# Reading mutations at a nanobody interface

The target is an ADP-ribosyltransferase from Leptotrichia.

Target sequence: MTKNEIAKNINKTVKGIGRTIALDYKAEFKVGQILTAEKAESWTNGGEFIVETTRKYEYFLNCINEVDVHEVNYDLLSEAETEEDEKYAEEYYEVLGTDEDSYYEKEVLVPAGTKFEIISVADDSAFEEVGYCEITVKRI

Starting nanobody, numbered sequentially along its chain: QLQLVESGGGLVQAGGSMRLSCAASRNIDGLLNGWHRQAPGKQRELVAKIRRTGTYEADSVKGRFTISRDNTKNTVYLQMNSLKVEDTAVYYCAAFDFWGGQSYWGQGTQVTVSS

A model of the two together, with the target as the first chain:
């Protein structure tokens, strides 16, 4: 199975999902810009944010409206009743790069093709004042 | 309800070293923690930041300062080496919770680097 295939299995509608983007350069995010998930994207539903590493320029994207997502199930192994269930759970966690102990991330998957419009971008002073730049988006 | 208390500041000679500590009143795992500084007549600036997945130090201190965190002690550290007179500032510990937009700041500790 693939991350894109898992993300197509919508199981929850969530308002207020977030995502962190970390770059070594300033991005050109502008109000009105459309961001498209070219492949399944990892967001969080209020958990500890999901980032690969910390960089000079960090952006926190916050979606103000409802998005249809695949909420990661951290209980698949503990809920498994058959050998097939266990095999599915192990592959699912391997594909997503996660495990049952990562439940605090509250990871949700946004399917490929999902579109967001930027509705606000924090001032550049935010990088020095708080260490990241908040970007507010809405799903369209 | 997160309190941050800095310690370890003081007077140090140029070329010297100093370690700042920031004790948190509760678990800070999952937060973005930072050290900022404000020199007289200047705006507060980010010095270093840390979270579970990695660290960043500003270009002006890269290679000289190192941020670290001990989650079992709820403490953030700033190791400052090869100190310069221009590092003289009040150093603030901060913690940021993206959800709810809350930020927490310590009272600051003075670092004075003499030539």

All structures and binding effects here are computed, not measured, and may be mistaken.

## 1. Phe98Arg

The binder's Phe98, in CDR3, lies against target Phe49, Phe60 and Tyr132. Would Phe98Arg bind less well than the starting design, our first reference?

Yes, it is predicted to bind less well, and the reference stays. No reliable bound arrangement emerges, plausibly because burying a charge among aromatic rings is costly.

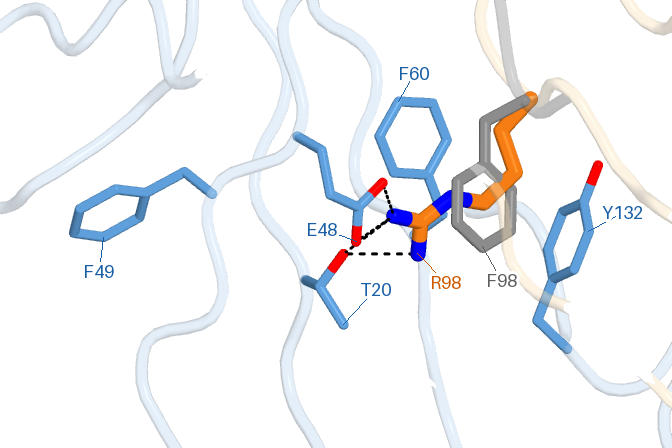
Phe98Arg, with the old side chain gray, the new one orange, and target residues including Phe49, Phe60 and Tyr132 blue. Only one of the repeated predictions is pictured each time, with dashes for its possible hydrogen bonds; the discussion ignores those that don't recur across predictions.

## 2. Leu32Ile + Phe98Leu + Trp99Leu

Leu32 in CDR1 grazes the target, Phe98 meets its aromatic patch, and Trp99 covers target Gly18, Thr44, Gly46 and Phe60 while hydrogen-bonding to the Gly47 backbone. If you ordered this mutant, should you expect better or worse binding?

Worse; predicted binding drops, so the reference stands. The new contacts are uncertain. Leucine cannot make tryptophan's hydrogen bond, though any of the mutations could contribute.

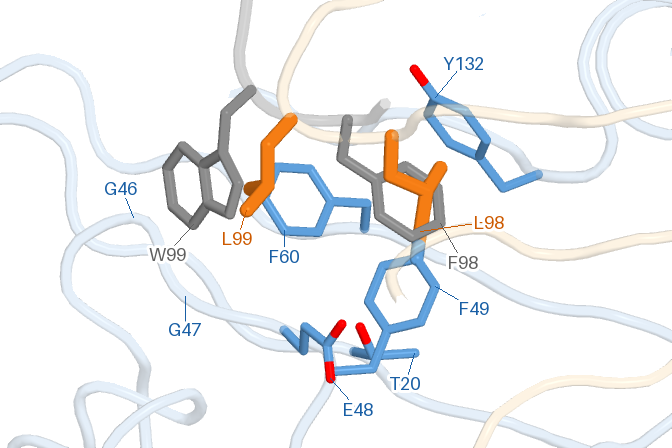
Phe98Leu + Trp99Leu beside target Gly47, Phe49, Phe60 and Tyr132.

## 3. Gly30Arg + Arg51Ile + Phe96Val

Gly30 in CDR1 brushes target Glu48, and Phe96 in CDR3 rests on target Val130. Arg51 in CDR2 touches target Phe49, hydrogen-bonds to Thr54 and forms a salt bridge with Glu58. Do these mutations reduce affinity?

Yes, they reduce predicted affinity and are dropped. The mutant cannot be placed with confidence. Losing Arg51's polar contacts is one possible cause.

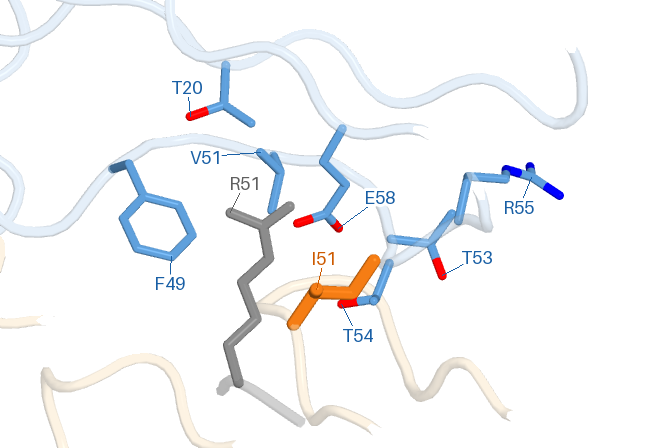
Arg51Ile overlaid on the reference pose, near target Phe49, Thr54 and Glu58.

## 4. Leu32Gln + Lys49Tyr + Tyr56Asp

Leu32 makes only glancing contact. In CDR2, Lys49 pairs with target Glu58 and hydrogen-bonds to the Arg55 and Gly131 backbones, while Tyr56 leans on target Arg55 and Lys56. Does this combination lower affinity?

Yes, modelled affinity seems to decrease, and the reference is kept. No dependable structure shows why, but removing a positive charge and adding a negative one may suit this acidic target poorly.

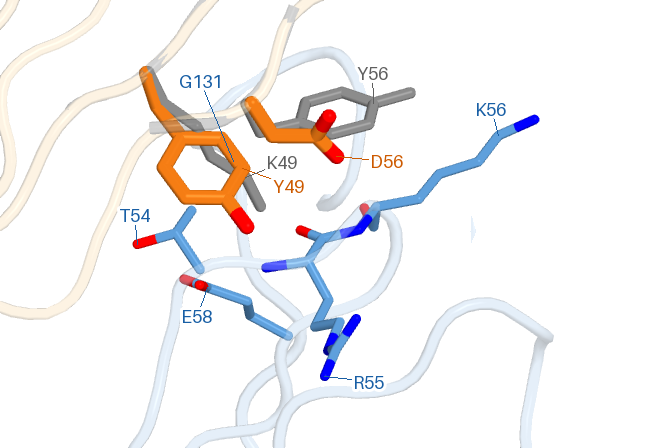
Lys49Tyr + Tyr56Asp overlaid on the reference pose, near target Arg55, Lys56 and Glu58.

## 5. Leu32Trp

The binder's Leu32 only just reaches target Glu58, Val130 and Tyr132. How does Leu32Trp affect the thermodynamic favorability of binding?

It is predicted to go down, so leucine stays. The tryptophan's contacts are unresolved; its large ring may need more room than this position offers.

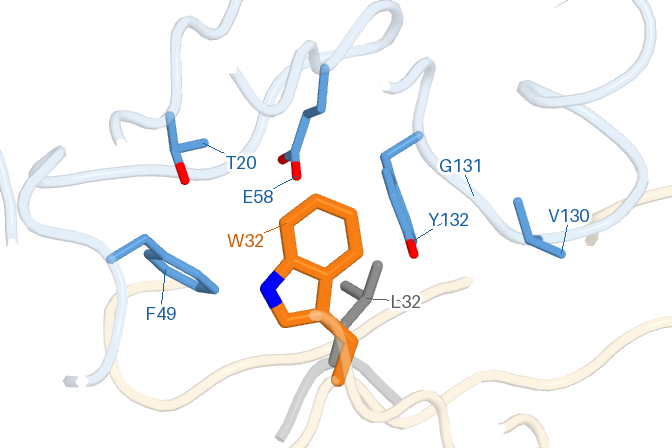
Leu32Trp with target Glu58, Val130, Gly131 and Tyr132.

## 6. Arg51Lys + Phe98Pro

Arg51 bonds with target Thr54 and Glu58, and Phe98 sits on the target's aromatic patch. True or false: this mutant would outperform the reference.

False, it is expected to underperform and is set aside. Its placement is unclear. Lysine keeps the charge but lacks arginine's broad hydrogen-bonding group, and proline may distort CDR3; either could matter.

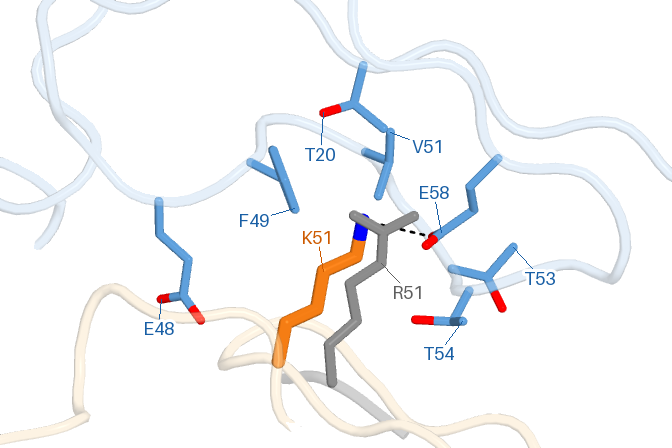
Arg51Lys near target Phe49, Thr54 and Glu58.

## 7. Trp99His

Trp99 spans target Gly18, Thr44, Gly46 and Phe60 and donates a hydrogen bond to the Gly47 backbone. Would Trp99His bind less well than the reference?

Yes, less well by prediction, so tryptophan remains. No convincing complex results. Glycines leave the target's backbone exposed, and the smaller, more polar histidine probably covers that surface poorly.

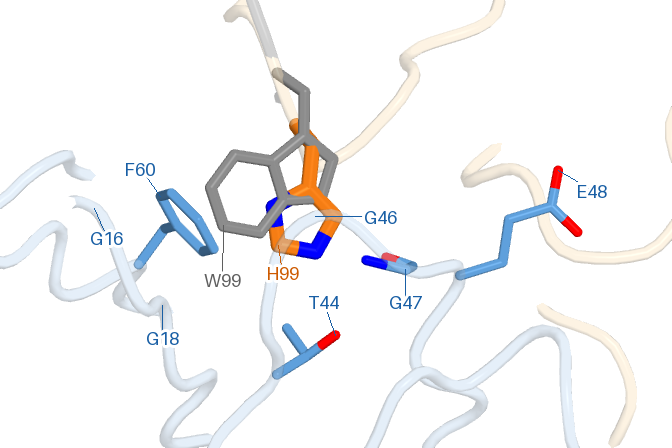
Trp99His with target Gly18, Thr44, Gly47 and Phe60.

## 8. Tyr56Gln + Trp99Thr

Tyr56 lies along target Arg55 and Lys56, while Trp99 covers the target's glycine-rich surface. Before ordering this mutant, would you expect better or worse binding?

Worse; computed binding drops, and neither mutation is kept. The new side chains cannot be located reliably. Both replace broad rings with smaller polar groups, which likely sacrifices packing.

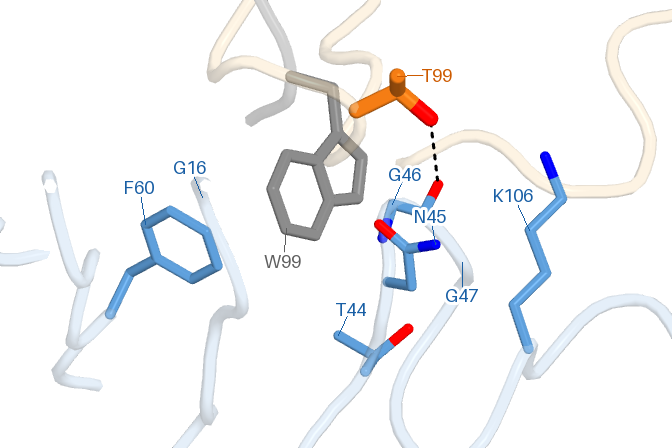
Trp99Thr near target Thr44, Gly46, Gly47 and Phe60.

## 9. Arg51Gly + Gly54Asn + Thr55Glu

These CDR2 residues gather around target Thr54: Arg51 and the backbone of Gly54 hydrogen-bond to it, and Thr55 skims it. Do the mutations reduce affinity?

Yes, predicted affinity falls, leaving the reference unchanged. The binding geometry is uncertain. Losing Arg51's salt bridge to target Glu58 while adding an acid could be responsible, as could a changed loop shape.

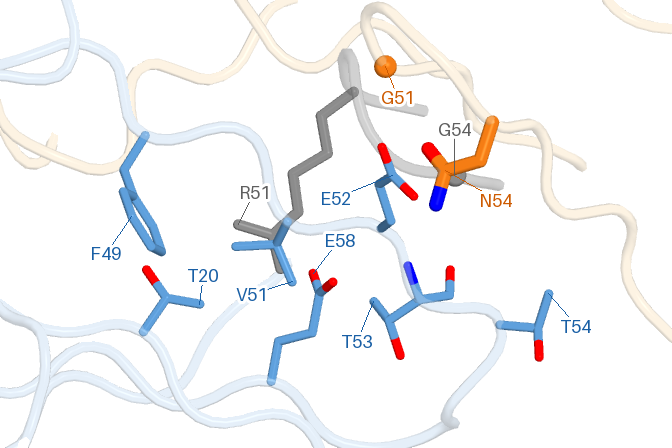
Arg51Gly + Gly54Asn beside target Glu52, Thr53, Thr54 and Glu58.

## 10. Phe98Met

The ring of the binder's Phe98 contacts target Phe49, Phe60 and Tyr132. Does Phe98Met reduce affinity?

No, predicted affinity seems to increase greatly, and this mutant becomes the reference. Met98 keeps contact with target Phe60 and Tyr132. The binder's Leu32 and Lys49 now press against target Gly131, while its Arg51 loses packing against target Phe49. Methionine is flexible and, unlike arginine, uncharged, so it may fit the patch while letting its neighbors settle closer.

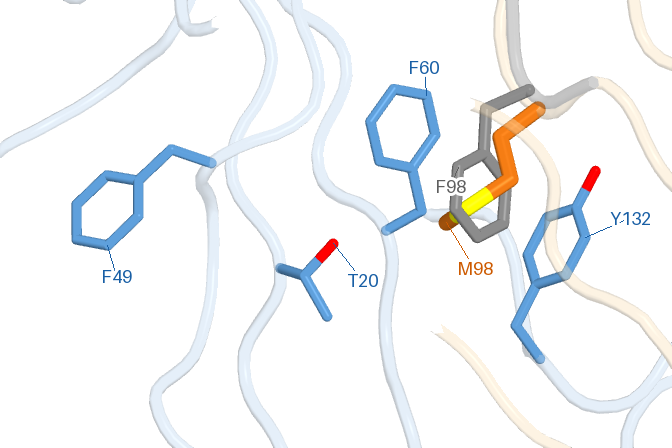
Phe98Met with target Thr20, Phe49, Phe60 and Tyr132.

## 11. Lys49Asn + Thr53Ile + Phe96Trp

Lys49 pairs with target Glu58, the binder's Thr53 hydrogen-bonds to the backbone of target Val51, and Phe96 touches target Val130. How do these mutations affect the favorability of binding?

It goes down sharply in the prediction, and the Phe98Met reference stands. Without a trustworthy complex, lost polar bonds cannot be told apart from crowding by tryptophan.

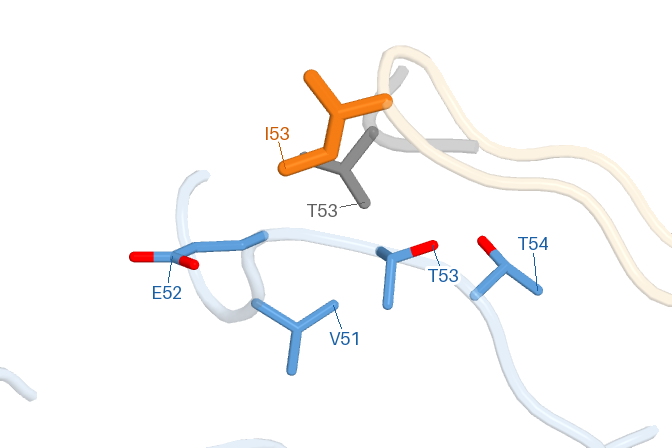
Thr53Ile overlaid on the reference pose, near target Val51, Glu52, Thr53 and Thr54.

## 12. Asp97Tyr

Asp97 in CDR3 makes only faint contact with target Tyr132. True or false: Asp97Tyr would outperform the reference.

False, it is predicted to underperform by a wide margin and is discarded. No clear binding mode appears, and the contacts do not explain the loss. Aspartate may help shape the loop.

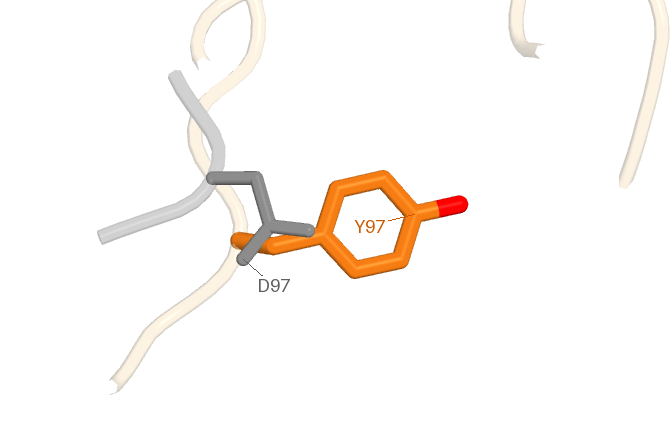
Asp97Tyr, with no target residue close enough to be drawn.

## 13. Leu31Pro + Phe96Tyr

Leu31 in CDR1 has no consistent contact with the target, and Phe96 rests on target Val130. Would this mutant bind less well than the reference?

No, it is predicted to bind better and becomes the reference. Pro31 meets target Glu48, and Tyr96 extends across target Val130, Gly131 and Tyr132. The framework's Arg44 gains a hydrogen bond to the backbone of target Glu129 as His36 loses one, and the binder's Leu32 and Lys49 stop packing against target Gly131. A stiffer CDR1 or the wider contact at position 96 could explain the gain.

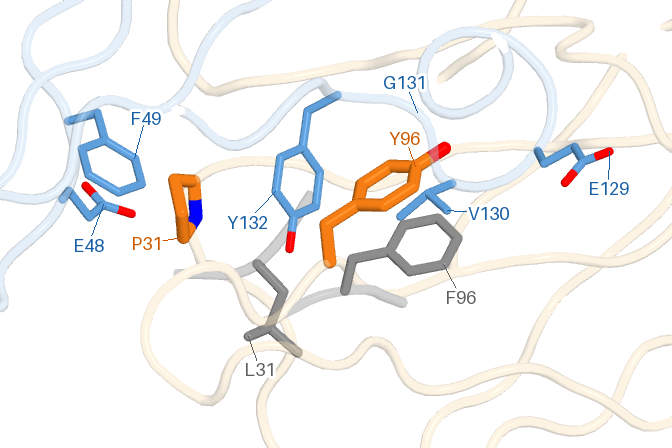
Leu31Pro + Phe96Tyr with target Glu48, Val130, Gly131 and Tyr132.

## 14. Arg52Gly + Thr53Gly + Tyr96Phe

Arg52 in CDR2 forms a salt bridge with target Glu48, the binder's Thr53 hydrogen-bonds to the backbones of target Val51 and Glu52, and Tyr96 covers target Val130 through Tyr132. If you ordered this mutant, should you expect better or worse binding?

Better; predicted binding improves, and all three mutations carry forward. Gly52 only grazes target Glu52, while Gly53 bonds to it backbone to backbone. Phe96 retains just target Val130, and some framework contacts lapse, but Leu32 now nestles against target Thr54, Gly131 and Tyr132. The glycines may let CDR2 fit more closely, though their effect is not isolated.

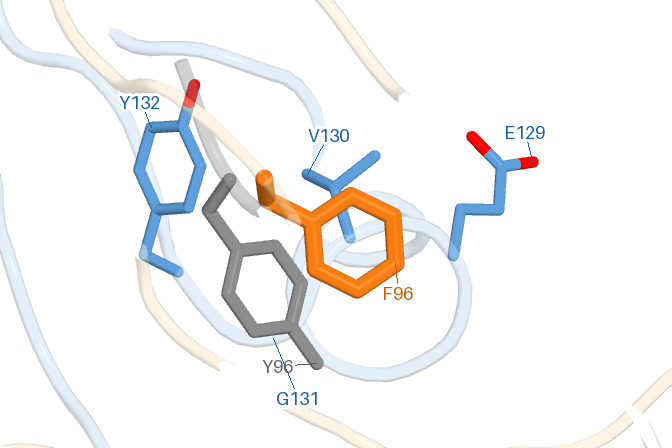
Tyr96Phe beside target Glu129, Val130, Gly131 and Tyr132.

## 15. Gly54Ser + Trp99Phe

Gly54 lightly touches target Glu52 through Thr54. Trp99 lies on the target's glycine-rich surface, Phe49 and Phe60, and bonds to its Gly47 backbone. Do these mutations reduce affinity?

Yes, they greatly reduce predicted affinity, and the reference holds. Ser54 touches target Thr53 and hydrogen-bonds to the Thr54 backbone. Phe99 covers much the same surface and adds target Ile17, but loses Phe49 and the Gly47 bond. Elsewhere, Lys49 regains its salt bridge to target Glu58, while Leu32 and Arg51 lose contacts. The missing indole hydrogen bond is a plausible cause, although serine may also disturb CDR2.

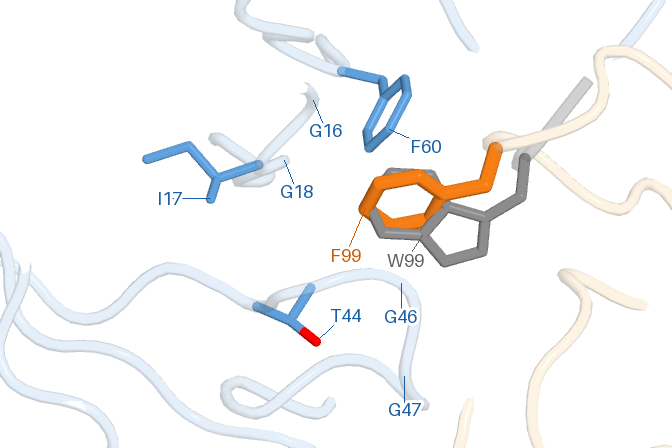
Trp99Phe with target Ile17, Gly18, Thr44, Gly47 and Phe60.

## What this target wants

Mutant 14 ranks highest and is predicted to bind far better than the start, from which it differs by Leu31Pro + Arg52Gly + Thr53Gly + Phe98Met.

Its sequence: QLQLVESGGGLVQAGGSMRLSCAASRNIDGPLNGWHRQAPGKQRELVAKIRGGGTYEADSVKGRFTISRDNTKNTVYLQMNSLKVEDTAVYYCAAFDMWGGQSYWGQGTQVTVSS

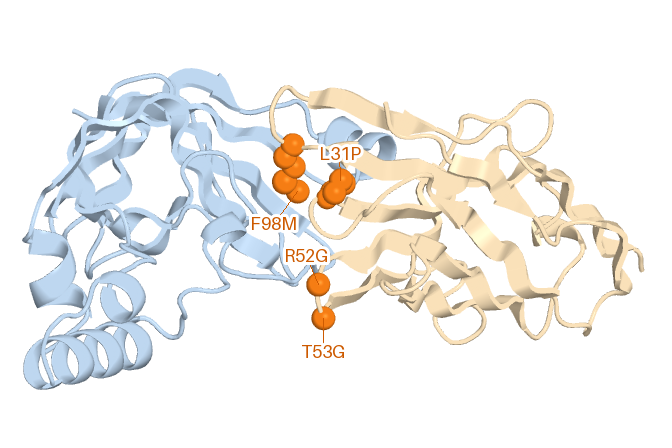
The whole final complex, with the target pale blue, the binder pale orange and side chains that differ from the start as orange spheres.

In CDR3, the predictions favor a flexible hydrophobic side chain at position 98 against target Phe49, Phe60 and Tyr132; methionine there is the only gain traced to a single mutation. They also favor tryptophan at 99, for its broad ring and bond to target Gly47, and keeping Asp97. Phe96 supplies packing against target Val130.

In CDR2, the favored design offers positive charges that also donate hydrogen bonds: Lys49 reaches the target's backbone, and Arg51 pairs with target Glu58. Glycines occupy positions 52 and 53, and Tyr56 lies along target Arg55 and Lys56. These preferences, like Pro31, rest on combined mutations. Untested framework contacts complete the interface, with His36 and Leu46 at target Glu128 and Asp59 at target Lys56.

The predictions argue against arginine at binder position 98, smaller residues at 99, and bulky rings at 32 or 97, even where the original side chain hardly reaches the target.